The target is an aminoacyl carrier protein from Gammaproteobacteria, possibly a single domain of it.

Target sequence: MEEATRIATRLLGHIRSDLLETDESFGLDSDLFAAGLDSMSIMQIILFIEEEFSVKLPDNMITRATFCTARHIAEAIRENRG

Starting binder: GSSRLREREVTVVLRIKSRRALRNAPRIGKKLAKLEYIEENDEPASVTLIDFEREREDEDGTVRFRFIFLLRSPKGEEILLRLTLTLKDDEDQ

Backbone model:
Amino acid sequence: MEEATRIATRLLGHIRSDLLETDESFGLDSDLFAAGLDSMSIMQIILFIEEEFSVKLPDNMITRATFCTARHIAEAIRENRG
Amino acid sequence: GSSRLREREVTVVLRIKSRRALRNAPRIGKKLAKLEYIEENDEPASVTLIDFEREREDEDGTVRFRFIFLLRSPKGEEILLRLTLTLKDDEDQ
Repeated sequence: MEEATRIATRLLGHIRSDLLETDESFGLDSDLFAAGLDSMSIMQIILFIEEEFSVKLPDNMITRATFCTARHIAEAIRENRG
Repeated sequence: GSSRLREREVTVVLRIKSRRALRNAPRIGKKLAKLEYIEENDEPASVTLIDFEREREDEDGTVRFRFIFLLRSPKGEEILLRLTLTLKDDEDQ
């Protein structure tokens, strides 16, 4: 299992638990914006990432393309861990 | 000349797990201003902090920040954004 997939799974668990109401089929490639992701939720995710993974995403990665799925966010995290 | 300045007010509440987020309030505010702009428009050309105020901490550890940002579009249109950011302690121990 890839490191990025492991990160994405942990991130998805947090999102489904605390931020968004999702059904059981919601997965790593499901569209977060369609599920209700908004500015507040994105900022909550950014704070979670900083605390859980010790990563501060650069401003140019705070985009709809990055935040469209848990997998895309996880790839951004992995690219910025070093 | 005429000034095309739109005004907007936004309130955001975030739950924090570390009180270090209080030191990061200006950075958080700027990212929120950018995100709120993107929801209505294309990406802004600039986001400038005009004013910043931290309010007194409530008994439950809640701290409120008031920002005024000036956002400029690539075409030169300006939005004055009044952002109230409330940071609340996470209820989890």

All structures and effects on binding described here are computational predictions, not measurements.

Binding is assessed for I38M+I50L, and the variant is predicted to bind more strongly than the start. The starting binder has no reliable placement on the target, whereas this one docks. Neither its Met38 (first helix) nor its Leu50 (second strand) keeps a target contact, so the benefit may be indirect. Both mutations are carried forward.

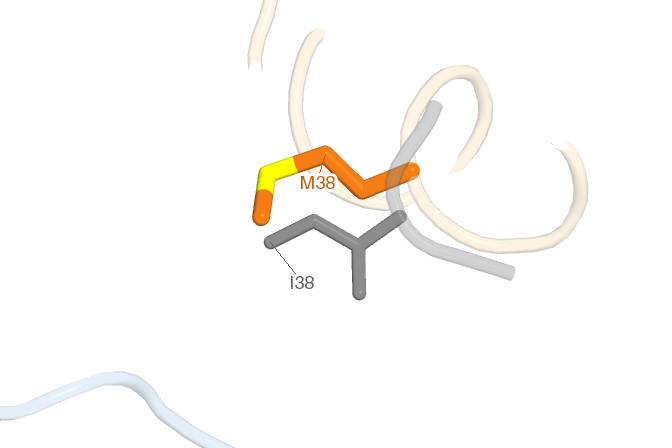
The I38M site, with no target residue close enough to draw; close-ups show old side chains in gray, new ones in orange and target residues in blue. These views use one predicted model apiece and draw its polar contacts as dashes; only those that persist from model to model count as bonds in the text.

The K34I+P44V+P74R variant is predicted to bind worse than the best design so far. In the binder's helix, Ile34 gains packing against target Asp59 and Ile62, while the two loop mutations make no lasting contact. Other contacts appear too, but binder Arg15 loses its backbone hydrogen bond to target Gln44, Arg20 its salt bridge to target Glu51, and Lys31 its packing on target Met43. These losses may outweigh the gains.

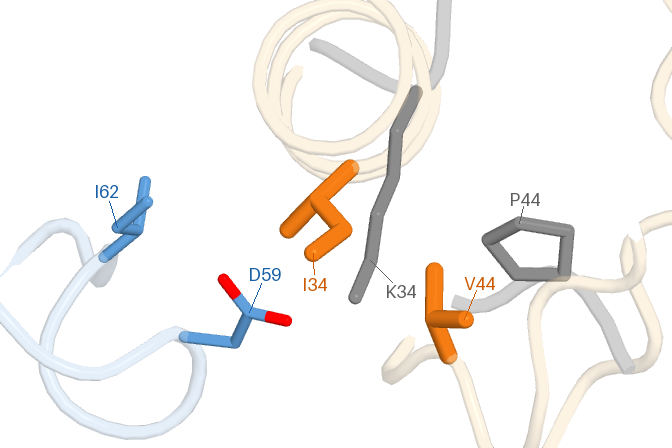
K34I and P44V, with target Asp59 and Ile62.

Next is R56E+E57P, expected to be a weaker binder. Both positions lie in a binder loop and have no stable target contact before or after, so the contacts do not explain the decline.

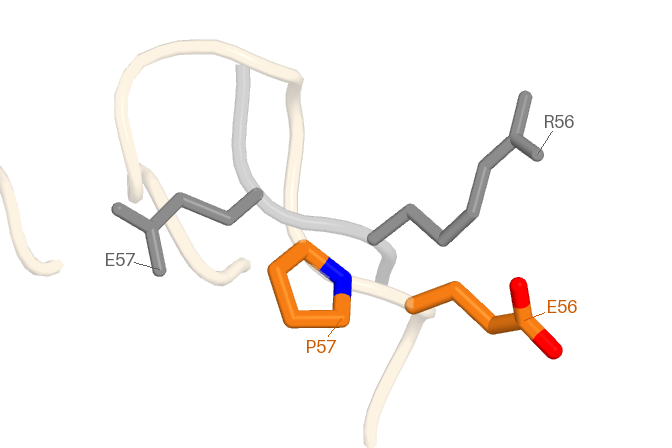
R56E and E57P, with no target residue near enough to show.

For R15Y+L32F+L35Y, predicted binding is far weaker, and the variant has no dependable pose. In the best design so far, the backbone of strand residue Arg15 hydrogen-bonds to target Gln44, while helix residues Leu32 and Leu35 pack on target Met43 and on Ser39 and Ile42, respectively. Aromatic rings may be too bulky here, though no mutation can be singled out.

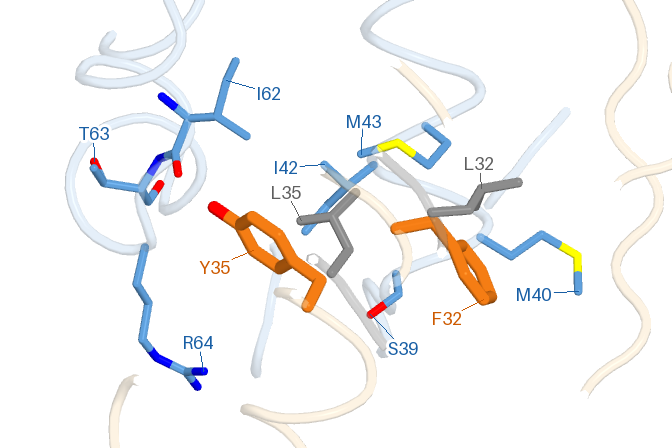
L35Y and L32F, with target residues including Ser39, Ile42 and Met43.

The R15I+R20Q variant is expected to bind far worse, again without a trustworthy placement. Neutral glutamine cannot reproduce the salt bridge from binder Arg20 to target Glu51. Binder Arg15 bonds through its backbone, which isoleucine also has, so any harm at that position is harder to explain.

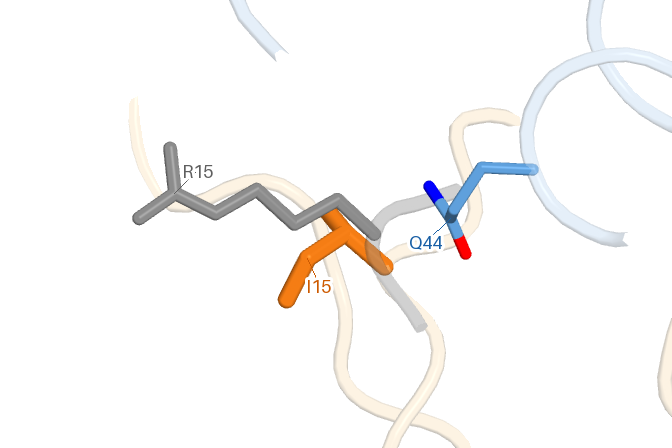
R15I, with target Gln44.

R27Y alone gives what is modelled as a far weaker binder, with no reliable docking. Arg27, in the binder's helix, forms a salt bridge with target Glu50 but also sits near the like charge of target Lys56. Tyrosine removes that repulsion yet can form a salt bridge with neither, which suggests that this position needs a charge.

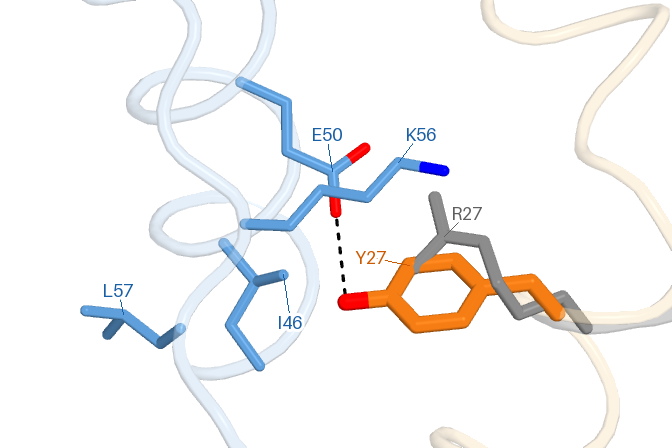
R27Y, with target residues including Glu50 and Lys56.

When K17M+K31Y+E39D is assessed, it is predicted to bind far less strongly and finds no convincing pose. Binder Lys17, in a loop, has no steady contact to lose. Helix residue Lys31, however, packs on target Met43 and pairs with target Asp59, and binder Glu39 hydrogen-bonds to target Ser39. Tyrosine lacks the charge for that pairing, and aspartate may be too short to reach the serine.

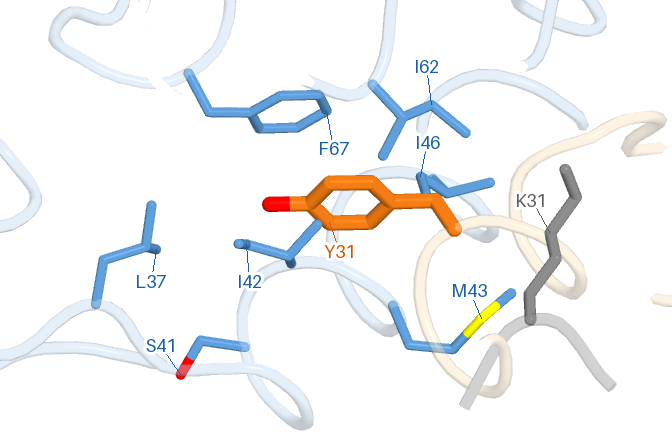
K31Y laid onto the earlier design's pose, with target residues including Ile42, Met43 and Ile62.

The I16H variant is predicted to bind far worse, and its placement becomes uncertain. Ile16, on the binder's first strand, holds no persistent target contact, so no lost interaction accounts for this. The hydrophobic side chain may support the binder's own structure beside Arg15.

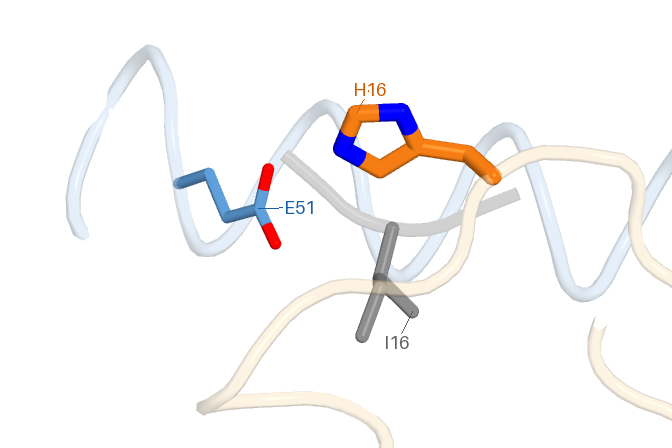
I16H, with target Glu51.

With R27E+P44V, we have what is predicted to be a better binder. Binder Glu27 gives up arginine's salt bridge to target Glu50 and forms one with target Lys56, turning a repulsion into an attraction. Binder Glu36 also gains a hydrogen bond to target Ser39, and Glu39 packs against that serine. Loop residue Val44 makes no steady contact, so the charge reversal is the likelier cause, although it is not tested alone. Both mutations are kept.

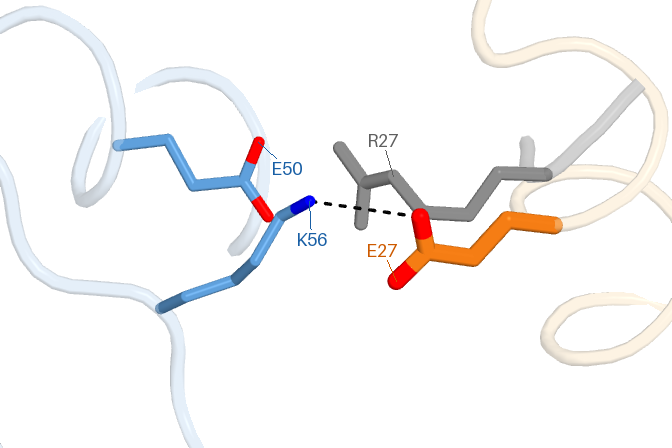
R27E, with target Glu50 and Lys56.

For L14V+L32V+E39D, predicted binding is far weaker than for the best design so far, with no settled pose. Each mutation shortens an interface side chain: strand residue Leu14 rests on target Met43 and Gln44, Leu32 on target Met43, and Glu39 on target Asp38 and Ser39. The smaller replacements plausibly leave gaps.

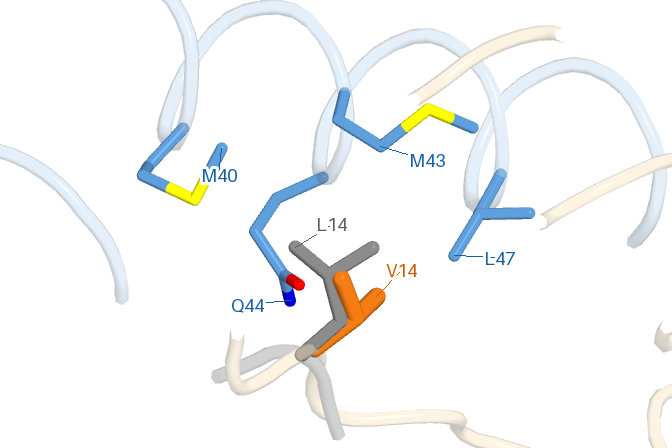
L14V, with target Met40, Met43, Gln44 and Leu47.

The V13I+R15M+L35V variant is expected to bind far worse and cannot be placed with confidence. Binder Val13 only grazes target Met40 and Gln44, but Arg15 supplies the backbone bond to Gln44, and Leu35 packs on target Ser39 and Ile42. Valine has less reach than leucine and suits a helix less well, so it may spoil that fit.

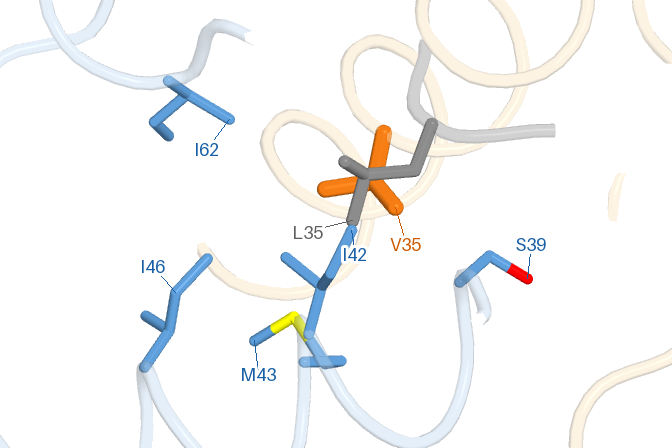
L35V, with target residues including Ser39, Ile42 and Met43.

I28V+E36F is modelled as a weaker binder. In the binder's helix, Val28 still packs on target Met43. Phe36 still lies against target Ser39 but cannot make glutamate's hydrogen bond to it, and binder Glu39 loses its packing there. A new hydrogen bond from binder Ser18 to target Glu51 apparently does not compensate.

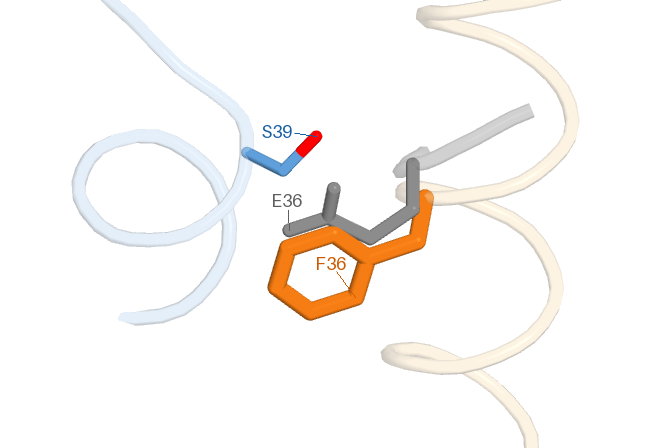
E36F, with target Ser39.

For K17Y+L35W, binding is predicted to be far weaker, and no credible pose emerges. In the best design so far, Lys17 lies against target Glu51, and Leu35 against target Ser39 and Ile42. Tyrosine removes a positive charge beside an acid, and tryptophan may overfill the leucine's space. Variants with both larger and smaller residues at binder position 35 have now fared badly, though always with other mutations present.

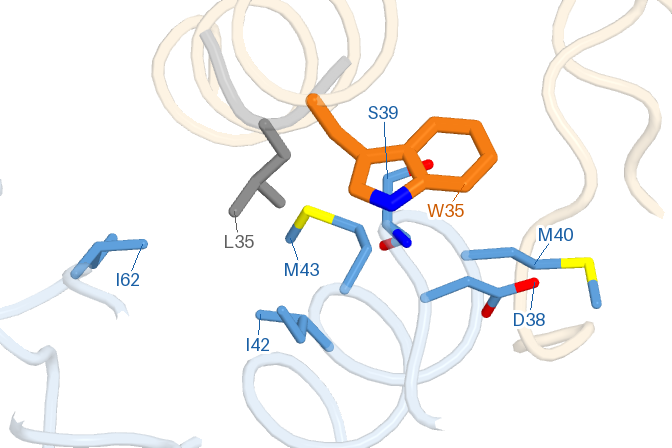
L35W laid onto the earlier design's pose, with target residues including Ser39, Ile42 and Met43.

The V47A variant is predicted to bind better. Position 47, on the binder's second strand, has no steady target contact as either residue. Elsewhere, binder Ile28 gains packing on target Leu47 and binder Asp42 a salt bridge to target Arg64, while Glu39 loses its packing on target Ser39. The smaller side chain may let the binder settle differently. This mutation is carried forward.

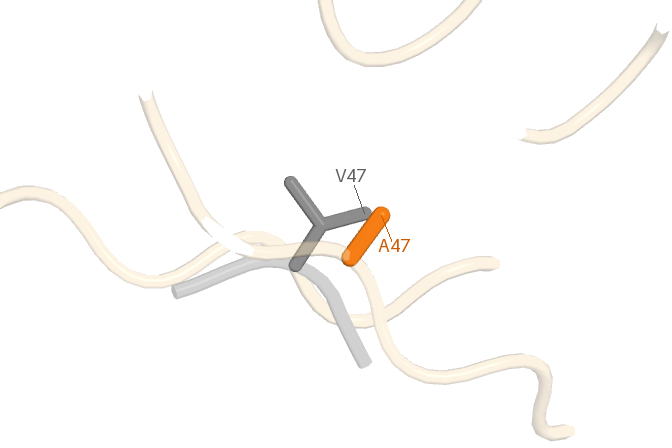
V47A, with no target residue within drawing distance.

L14F+D89L gives what is expected to be a far weaker binder, with no dependable placement. Binder Leu14 nestles against target Met40, Met43 and Gln44, whereas Asp89, on the fourth strand, has no stable contact. Together with the earlier valine variant, this suggests a site sized for leucine, though neither variant isolates position 14.

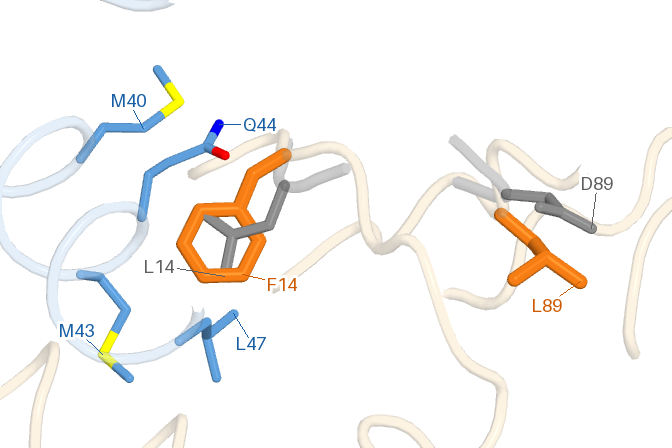
L14F and D89L, with target Met40, Met43, Gln44 and Leu47.

Binding is assessed for S2P+V13T+S46T, and it is predicted to be stronger. Binder Thr13 brushes target Met40 and Gln44 just as valine does, while Pro2 (loop) and Thr46 (second strand) have no lasting target contact. The contacts offer no explanation for the gain, and all three mutations are kept.

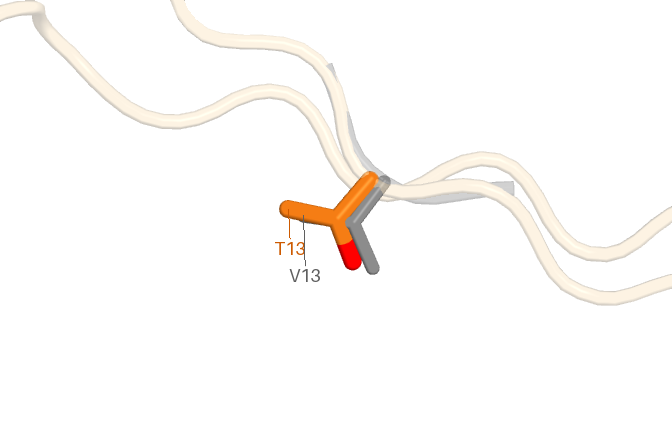
V13T, with no target residue close enough to appear.

The L32I+E36D variant is predicted to bind far worse, although it still docks. Binder Ile32 retains the packing on target Met43, but Asp36 only skims target Ser39, losing the packing and backbone hydrogen bond seen with glutamate. Binder Leu14 and Lys31 gain contacts with target Leu47 and Ile62, respectively. A looser hold on Ser39 is a plausible cause of the decline.

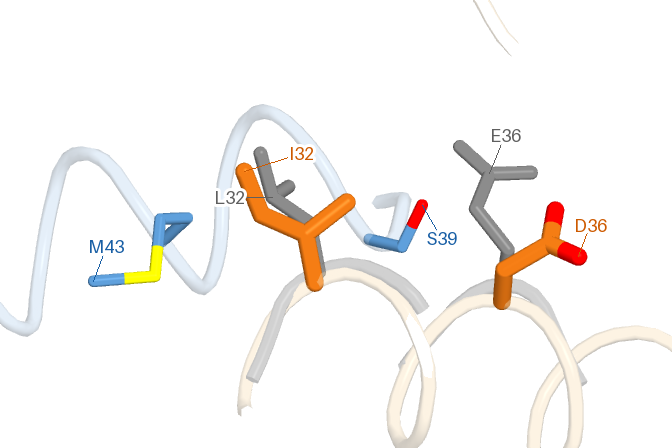
L32I and E36D, with target Ser39 and Met43.

R20Y+D90E+E91P is computed to be a far weaker binder. Binder Arg20 no longer has a steady contact in the best design so far, and tyrosine adds a hydrogen bond to target Glu50. Loop positions 90 and 91 hold no target contact before or after, so the contacts leave this result unexplained.

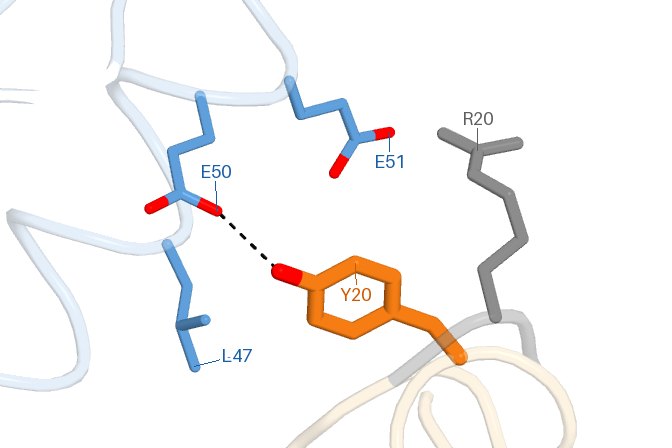
R20Y, with target Leu47, Glu50 and Glu51.

The best design overall carries S2P+V13T+R27E+I38M+P44V+S46T+V47A+I50L. It has a confidently modelled interface and is predicted to bind far better than the start.

Final binder: GPSRLREREVTVTLRIKSRRALRNAPEIGKKLAKLEYMEENDEVATATLLDFEREREDEDGTVRFRFIFLLRSPKGEEILLRLTLTLKDDEDQ

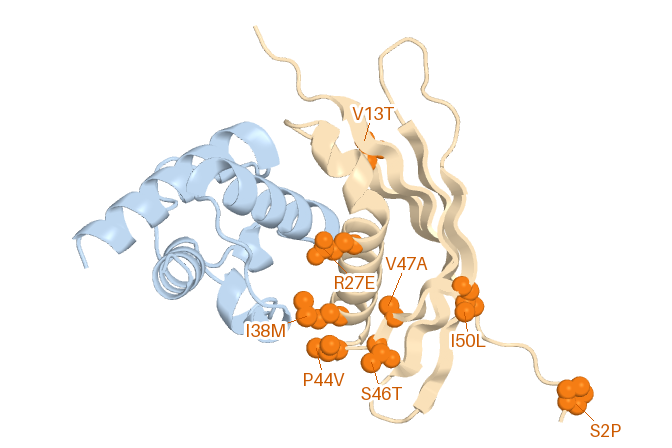
The final complex, with the target in pale blue, the binder in pale orange and side chains that differ from the start as orange spheres.

The predictions favor a binder that covers target Met43 and its neighbors Met40, Ile42 and Leu47 with medium-sized aliphatic side chains. Binder Leu14, Ile28, Leu32 and Leu35 surround Met43, and Val12 rests on Met40. Around this patch, they favor a long positive side chain at binder position 31, which packs on Met43 and pairs with target Asp59, and a negative one at position 27, facing target Lys56. Binder Glu36 and Glu39, helped by the backbone of Leu35, hold target Ser39, while the backbone of binder Arg15 bonds to target Gln44.

The predictions disfavor tyrosine at binder position 27 and histidine at 16. Less certainly, because these mutations come in combinations, they argue against replacing Arg15, putting aromatic or beta-branched residues in place of leucines 14, 32 and 35, or shortening glutamates 36 and 39 to aspartate. Positions without direct contacts also deserve attention, since V47A improves predicted binding with no steady contact of its own.